# Designing an antibody Fv against a bacterial SCP orthologue domain-containing protein

An arginine on a strand, with glutamates and a pair of prolines nearby, marks this site on a bacterial SCP orthologue domain-containing protein. Helical lysines and an arginine near the N-terminus add further positive charge.

Target sequence: MPARLKVLTAAELESADTKARVKHYLAVLETRAPGKSVEVRVPPFAAVQAIPGVRHTRGTPPAVVETDAETWLAVATGRTTWAEAVDSGKVAASGERTDLTPYLPLTEGTAP

Starting Fv: VH: QITLKESGPTLVKPTQTLTLTCTFSGFSHGDNIMDASWIRQPPGKALEWLASIIHNNEIFYNPSLKSRLTVTKDTSKNQVVLTMTNMDPVDTATYYCARRMSMSFAYWGQGTLVTVSS VL: DIQMTQSPSSLSTSVGDRVTITCRASQDVEEDLAWYQQKPGKAPKLLIYDADRLRSGVASRFSGSGSGTDFTFTISSLQPEDVATYFCQQTDDLPWTFGQGTKLEIK

The two are predicted to dock like this:
């Protein structure tokens, strides 16, 4: 299945507002780690299903990660580690495979 | 499976403050995320989103009603509370609490009809 | 605010018929569009999210399509239990807004 969200080019990202930046890094995660085992939500802007899983889940995945835009952008760009964000209570993680550390930061390998 | 239930008064007088409580139950295997939204539906009319609170307590309010709304969350009681000031007969509606899947409202309480009249 | 306009406002058709309901947004909402079913006295039920993704446990006769400003909801073969009001919701920008609904009846 192709990724739902679009990865921005460097030029597009340079002029992007918060909403577009949030969507961009969610798209990078979806591309880097395709799957449906984890729903990553960043209200009010967007959500994506990502991360490979051993179980095939129809519809809503059993695991959820939820955070605000500021925190998402901080972990996505490497300004804050995943562990720091979780320990501060800014990230809610429920279910399996919700540790996103292996995929972060999302700035490396930015698509054209 | 998660369920939501609204509770509070069904009749209020104009100018009074409405307080509604959404109680979560049925959390399962690692699913303890407590996000809630308040949505109302006047009889025979479209749904109107009022407010949402996410797990880390950031709150988003409908700008048209923001001055009248307050949302609080008590995780120890599994409750989210909506307060709406200065009620008017046009605020008569069924009030729902809901929980998101993706960015959409997948889990709803049964709703409670609130009538505002003298 | 993004206005959501549904068409038709009501529809009466026969069991087995294909039903098509449209939703138009006043501005580009990408694919950030949900469809709900609501029966009298009941809370809404989410059927379709992200324009075309079927919620788990929802019958395969329901589908959605579209992007941008024009969206379509389809019931491939109407069943008696599908009598309800159907409405769309954009999830692109605050405040999140709903269509006024399409009342579906059986002849």
């Amino acid at each position: 299945m192709p990724a739902r969200l679009k990865v921005l080019t460097a030029a597009e990202l340079e002029s992007a507002d918060t909403k577009a930046r949030v969507k961009h890094y969610l798209a990078v995660l979806e591309t880097r780690a395709p799957g449906k085992s984890v729903e990553v939500r960043v209200p009010p802007f967007a959500a994506v299903q990502a991360i490979p899983g051993v179980r095939h889940t129809r519809g809503t995945p059993p695991a959820v990660v939820e955070t605000d835009a500021e925190t998402w952008l901080a972990v996505a760009t490497g300004r804050t580690t995943w562990a720091e964000a979780v320990d501060s209570g800014k990230v809610a993680a429920s279910g399996e495979r919700t540790d996103l550390t292996p995929y972060l930061p999302l700035t490396e390998g930015t698509a054209p | 499976q998660i369920t939501l239930k609204e509770s509070g008064p069904t009749l209020v007088k104009p100018t009074q403050t409405l307080t509604l409580t959404c109680t979560f139950s049925g959390f399962s295997h690692g699913d303890n995320i407590m996000d809630a939204s308040w949505i109302r539906q006047p009889p025979g009319k479209a749904l109107e989103w009022l407010a949402s609170i996410i797990h880390n307590n950031e709150i988003f309010y409908n700008p048209s009603l923001k001055s009248r709304l307050t949302v609080t969350k008590d995780t120890s009681k599994n409750q989210v509370v909506l307060t709406m000031t200065n009620m008017d007969p046009v605020d008569t509606a069924t009030y729902y609490c809901a929980r998101r899947m993706s960015m959409s409202f997948a889990y709803w309480g049964q709703g409670t009809l609130v009538t505002v009249s003298s | 605010d993004i206005q959501m306009t549904q068409s038709p406002s009501s529809l009466s058709t026969s069991v087995g018929d294909r039903v098509t309901i449209t939703c138009r947004a006043s501005q580009d909402v990408e694919e950030d569009l949900a469809w709900y079913q609501q029966k009298p006295g009941k809370a809404p039920k989410l059927l379709i999210y992200d324009a075309d993704r079927l919620r788990s446990g929802v019958a395969s006769r329901f589908s959605g399509s579209g992007s941008g400003t024009d969206f379509t909801f389809t019931i491939s073969s109407l069943q008696p239990e599908d009598v309800a009001t159907y409405f769309c919701q954009q999830t692109d920008d605050l405040p999140w807004t709903f269509g006024q609904g399409t009342k579906l009846e059986i002849k």

Numbering is sequential along each chain and follows no antibody scheme. Binder residues are labelled heavy or light, and all others belong to the target. Structures and outcomes alike are computed, not measured: each change in binding reflects how a structure prediction model rates that variant's interface.

At the start, the heavy chain meets the strand arginine, R41, along with E39, E66 and the prolines P43 and P44. Acidic light-chain residues face R4, K19 and K23. Each round alters the incumbent, meaning the best design so far.

Round 1. The substitutions are heavy M103T + light E30Q + light Y49T + light L94F. Heavy M103 lies along P43 through A47, light E30 pairs with K23, light Y49 grazes Q49, and light L94 rests on P44. The variant is predicted to bind far more weakly and is dropped. It has no reliable placement on the target. Disturbed packing around the prolines is a plausible cause, but no single substitution can be blamed.

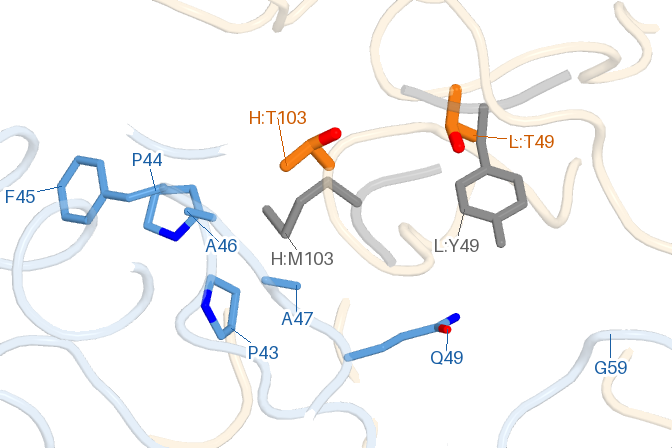
Heavy M103T and light Y49T with P43 through A47, Q49 and G59, showing old side chains in gray, new ones in orange and target residues in blue. Throughout, dashed lines are the polar contacts of just the one model drawn; only those that persist from model to model count as bonds in the text.

Round 2. Light D92Y replaces an aspartate that forms salt bridges with K19 and K23 and a backbone hydrogen bond to K19. Predicted binding is about the same, so the starting design stays. The tyrosine keeps the backbone bond and leans against K19, packing that may offset the lost charge pairing.

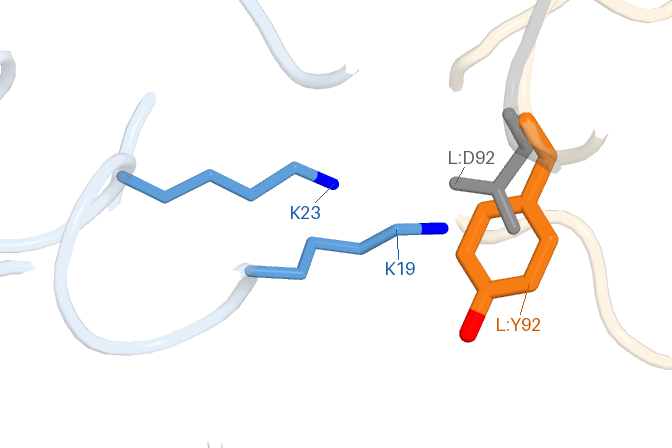
Light D92Y with target K19 and K23.

Round 3. Heavy D31N + I54Y + F60Y + M101D spans the heavy-chain loops. Beforehand, heavy D31 bonds through its backbone to S94, heavy I54 contacts P43, E66 and D68, heavy F60 covers the prolines, and heavy M101 brushes E39. The variant is predicted to bind about as tightly and is not kept. In a shifted pose, both tyrosines still touch P43, heavy N31 bonds to the backbone of P61 and P62, and heavy D101 bonds to Q49 while sitting near the like-charged E39. Packing on A92 is lost, so gains and losses may cancel.

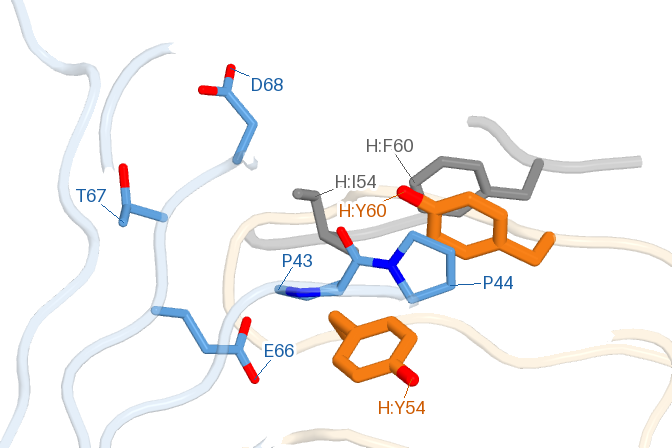
Heavy I54Y + F60Y with target P43, P44, E66, T67 and D68.

Round 4. Light D92L puts a leucine in place of the aspartate paired with K19 and K23. It is predicted to bind much more weakly, and the aspartate stays. The leucine hardly reaches either lysine, although light D93 picks up a salt bridge with K19. Since tyrosine also removes the charge, the likelier cost is losing the backbone bond to K19 with no packing in return.

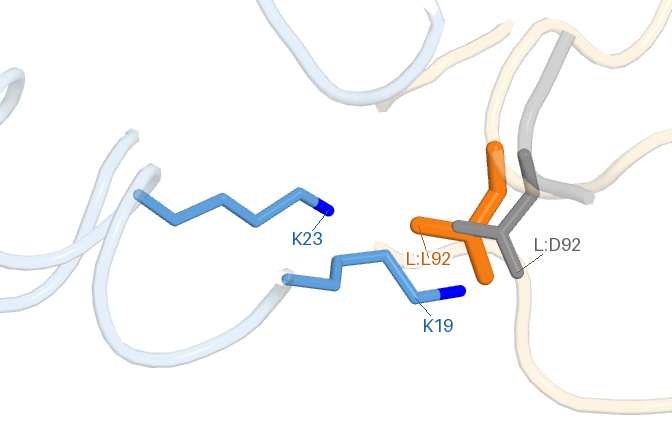
Light D92L beside target K19 and K23.

Round 5. This round combines heavy N32T + heavy I33Y + heavy H55I + light D50Y. Heavy N32 and heavy H55 make backbone bonds to S94 and E66 respectively, heavy I33 sits against V64, A92 and S94, and light D50 pairs with R4. Far weaker binding is predicted, and the set is discarded. The model finds no dependable pose, so contacts cannot show which change is responsible.

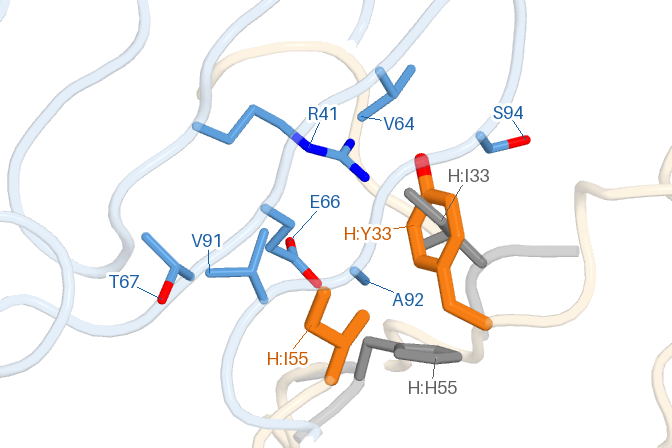
Heavy I33Y + H55I, with the variant laid onto the incumbent's pose, near target R41, V64, E66, A92 and S94.

Round 6. Heavy S102M lengthens a CDR-H3 residue whose only contact is a backbone hydrogen bond to E39. The variant is predicted to bind more tightly and becomes the incumbent. Methionine preserves that bond and lies across E39, A47, V48 and Q49, while light Y49 gains a hydrogen bond to Q49. The flexible, nonpolar side chain probably covers strand surface that serine is too short to reach.

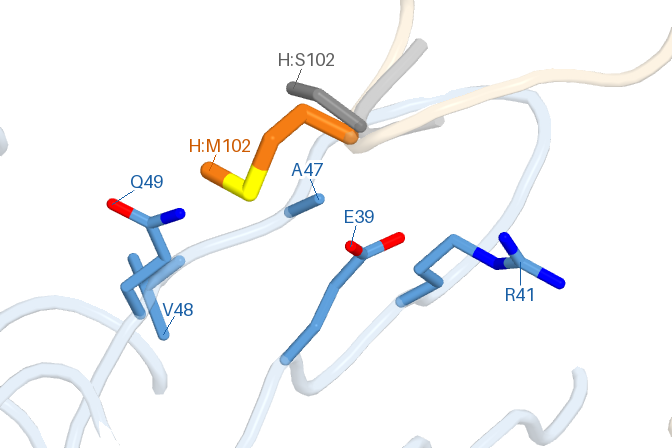
Heavy S102M with target E39, R41, A47, V48 and Q49.

Round 7. Light D92E extends the acidic side chain facing K19 and K23 by one carbon. Predicted binding holds level, and the incumbent stands. Glutamate reproduces the salt bridges and the backbone bond, presumably because the flexible lysines accommodate its extra length.

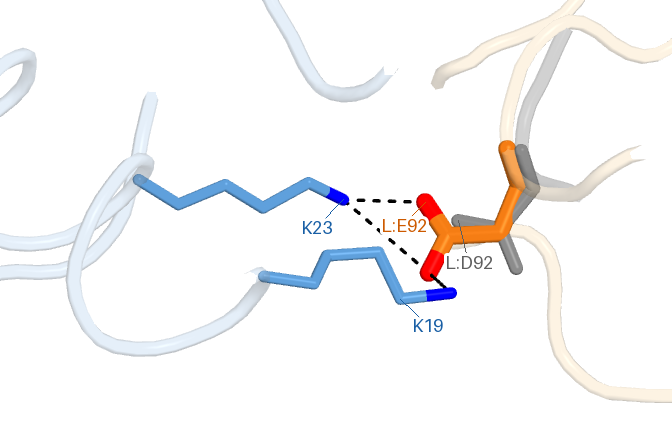
Light D92E alongside target K19 and K23.

Round 8. Heavy D31G removes the side chain from a CDR-H1 residue whose backbone bonds to S94. The variant is predicted to bind about as well and is set aside. Glycine only skims S94, which suggests that this bond contributes little.

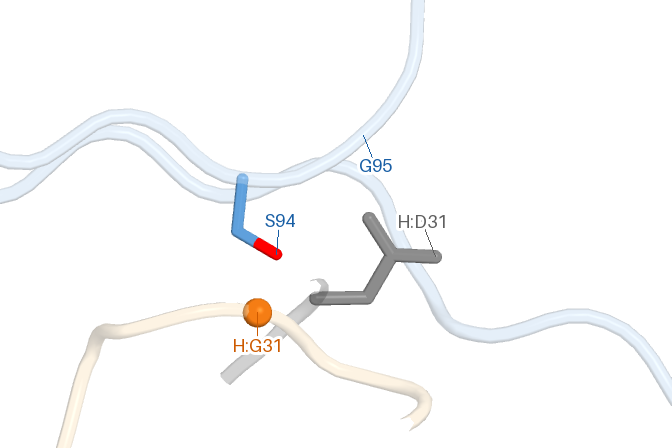
Heavy D31G with target S94 and G95.

Round 9. The variant carries heavy F60Y + light E31Q + light D92T + light L94V. In the incumbent, heavy F60 covers the prolines, light E31 grazes R4, light D92 holds the lysines, and light L94 meets P44. No real change in binding is predicted, and nothing is carried forward. New hydrogen bonds join heavy Y60 to the P43 backbone, light Q31 to R4, and light T92 to K19, where the backbone bond also survives. These may balance the thinner contact of light V94 with P44 and the lost salt bridge between heavy R100 and E66.

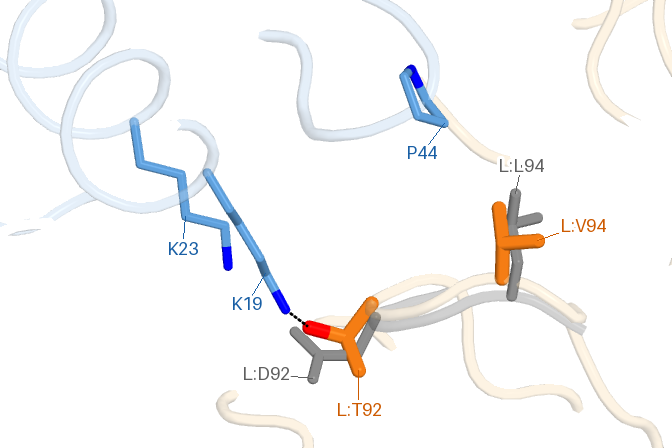
Light D92T + L94V with target K19, K23 and P44.

Round 10. Light E30Q swaps the glutamate paired with K23 for its neutral amide. Predicted binding is essentially unchanged, so the glutamate remains. Glutamine hydrogen-bonds to K23, which may suffice because light D32 and light D92 still offer that lysine negative charge.

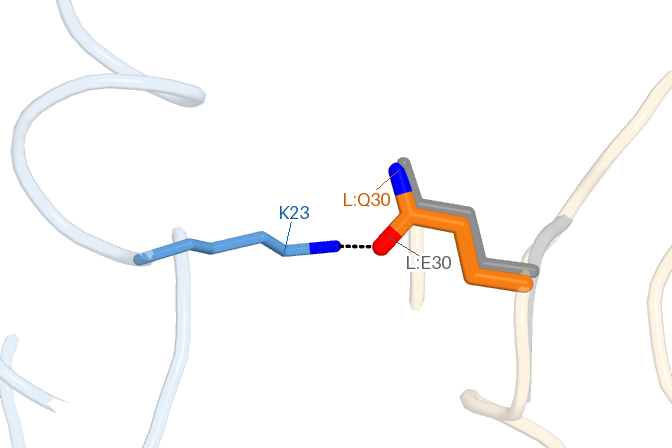
Light E30Q next to target K23.

Round 11. Light E31D shortens an acidic residue that scarcely touches R4. The variant is predicted to bind neither more tightly nor more weakly, and the incumbent stays. Aspartate is just as marginal to R4, as might be expected at the rim of an interface. A new contact between light S56 and G59 brings no evident benefit.

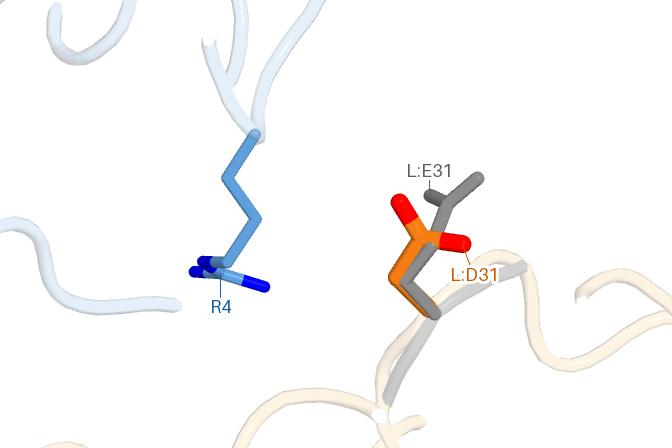
Light E31D with target R4.

Round 12. The changes are heavy D31G + heavy M101D + heavy M102S + light R55Q. Heavy D31 bonds to S94, heavy M101 brushes E39, heavy M102 covers E39 and A47 through Q49, and light R55 has no lasting target contact. This variant is predicted to bind far more weakly and is rejected. Heavy S102 retains only the backbone bond. The pose shifts, heavy D101 engages R41 and T60, and heavy D35 loses its salt bridge with R41. Given round 6, the missing methionine packing probably explains part of the drop.

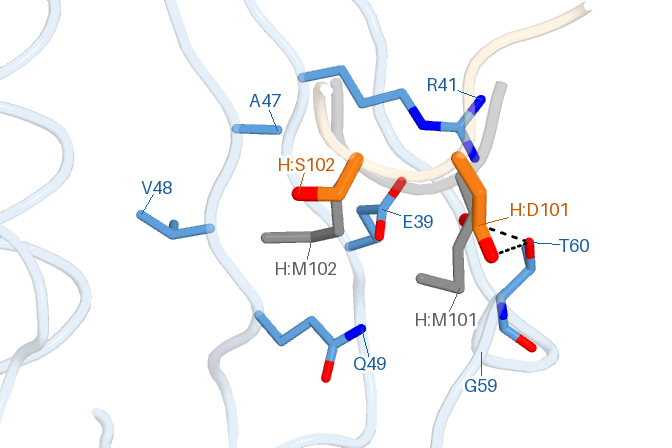
Heavy M102S + M101D with target E39, R41, A47 through Q49, G59 and T60.

Round 13. Here the set is heavy D35L + heavy M102G + heavy Y107M + light D92T. Heavy D35 pairs with R41, heavy M102 lies on the strands, light D92 pairs with the lysines, and heavy Y107 makes no consistent contact. Predicted binding is much weaker, leaving the incumbent in place. The Fv docks differently, with heavy L35 against P34, heavy G102 just reaching it, and light T92 on target R55. Removing the salt bridge and the methionine together may unseat the original pose, though their effects are not separated.

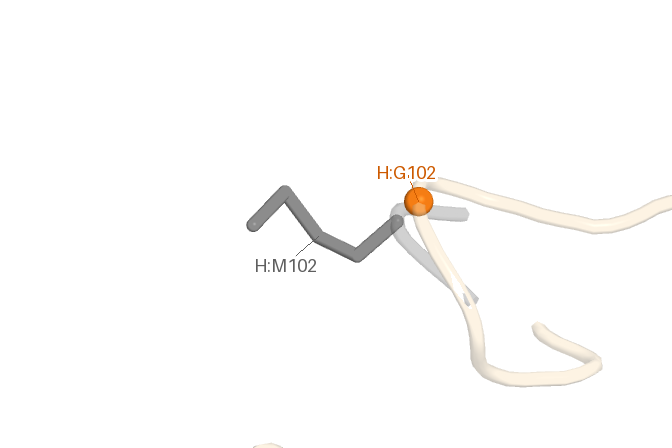
Heavy M102G, with the incumbent laid onto the variant's pose and no target residue near enough to draw.

Round 14. The substitutions are heavy D31G + M34R + R100Q + M101D. Heavy R100 makes a backbone bond to R41 and a salt bridge with E66, but its positive charge lies close to that of R41. Heavy M34 has no stable target contact, heavy D31 bonds to S94, and heavy M101 grazes E39. The variant is predicted to bind more tightly, and the whole set passes into the new incumbent. Heavy R34 now pairs with E66 and rests on V64, as heavy I33 gives up its packing there. Heavy Q100 and the backbone of heavy M102 hydrogen-bond to R41, while heavy G31 leaves S94. Relocating the arginine may serve E66 while giving R41 a neutral partner, but no substitution earns the credit alone. Like charges also persist, with heavy R34 near R41 and heavy D101 near E39.

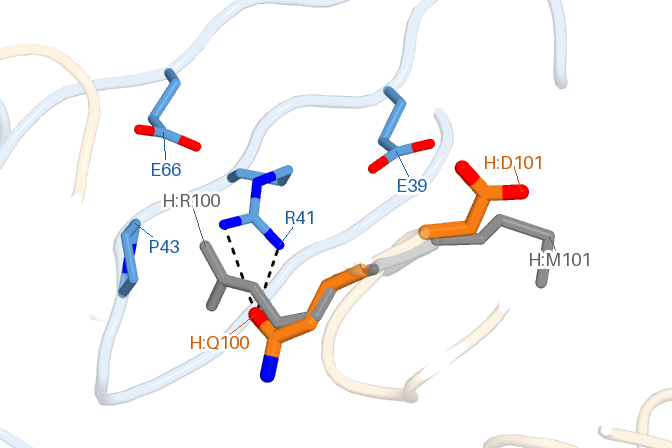
Heavy R100Q + M101D with target E39, R41, P43 and E66.

Round 15. Heavy Q100A trims the glutamine that hydrogen-bonds to R41 down to a methyl group. The design is predicted to bind far more weakly, so glutamine is retained. Alanine makes only glancing contact with R41, and heavy M102 loses its backbone bond to that residue. Light D32 also lets go of R4, which pairs with light D52. The glutamine appears both to engage R41 and to hold the neighboring loop against it.

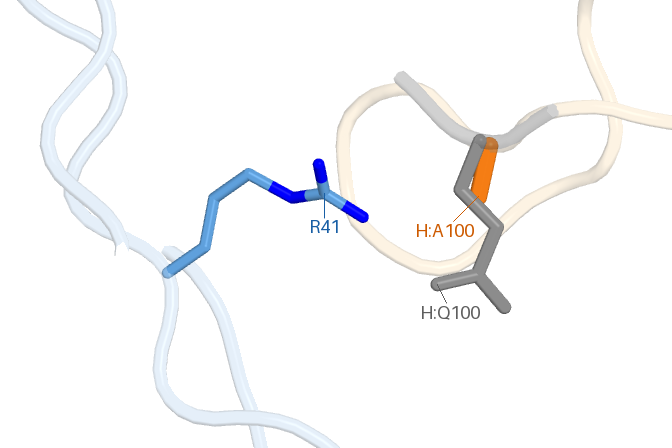
Heavy Q100A beside target R41.

Round 16. Heavy G31D restores aspartate where glycine has no steady contact with the target. Predicted binding is about the same, and glycine stays. The aspartate merely brushes S94, supporting the inference from round 8 that this position matters little.

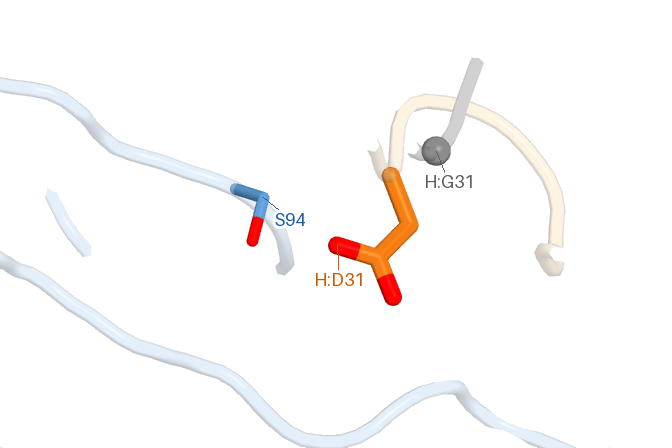
Heavy G31D with target S94.

The best design overall is the incumbent from round 14, carrying heavy D31G + M34R + R100Q + M101D + S102M and the original light chain. It is predicted to bind far more tightly than the start, and its interface is modelled with confidence.

Final Fv: VH: QITLKESGPTLVKPTQTLTLTCTFSGFSHGGNIRDASWIRQPPGKALEWLASIIHNNEIFYNPSLKSRLTVTKDTSKNQVVLTMTNMDPVDTATYYCARQDMMSFAYWGQGTLVTVSS VL: DIQMTQSPSSLSTSVGDRVTITCRASQDVEEDLAWYQQKPGKAPKLLIYDADRLRSGVASRFSGSGSGTDFTFTISSLQPEDVATYFCQQTDDLPWTFGQGTKLEIK

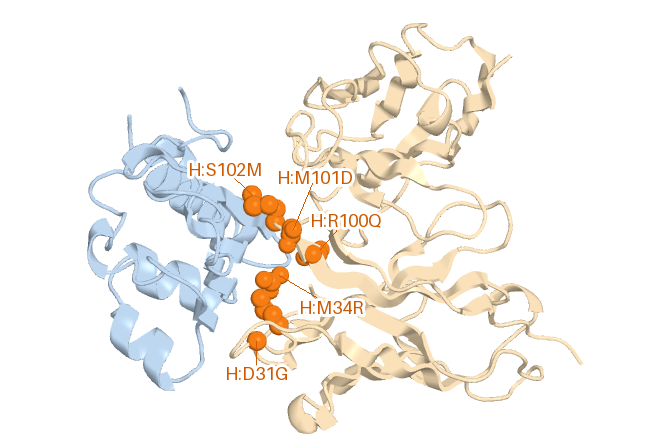
The final complex, with the target in pale blue, the binder in pale orange and side chains that differ from the start as orange spheres.

Against this target, the predictions favor an interface built around R41. Glutamine at heavy 100 supplies a neutral hydrogen-bond partner, in a setting where heavy D35 pairs with R41 and heavy R34 with E66. Beside it, they favor a long nonpolar side chain, methionine, at heavy 102 to cover E39 and A47 through Q49. Single substitutions support the choices at heavy 100 and heavy 102 directly. The nonpolar cover over the prolines, from heavy I54, heavy F60, heavy M103, light L94 and light W96, persists in the best design but is not tested residue by residue.

On the light chain, acidic residues suit R4, K19 and K23, although the charge at light 30 or light 92 can be spared individually. Light 92 accepts aspartate, glutamate, tyrosine or, in one combination, threonine, in each case with its backbone bond to K19 intact. The predictions argue against leucine at light 92, alanine at heavy 100 and small residues at heavy 102, and they suggest caution in changing several well-engaged residues at once.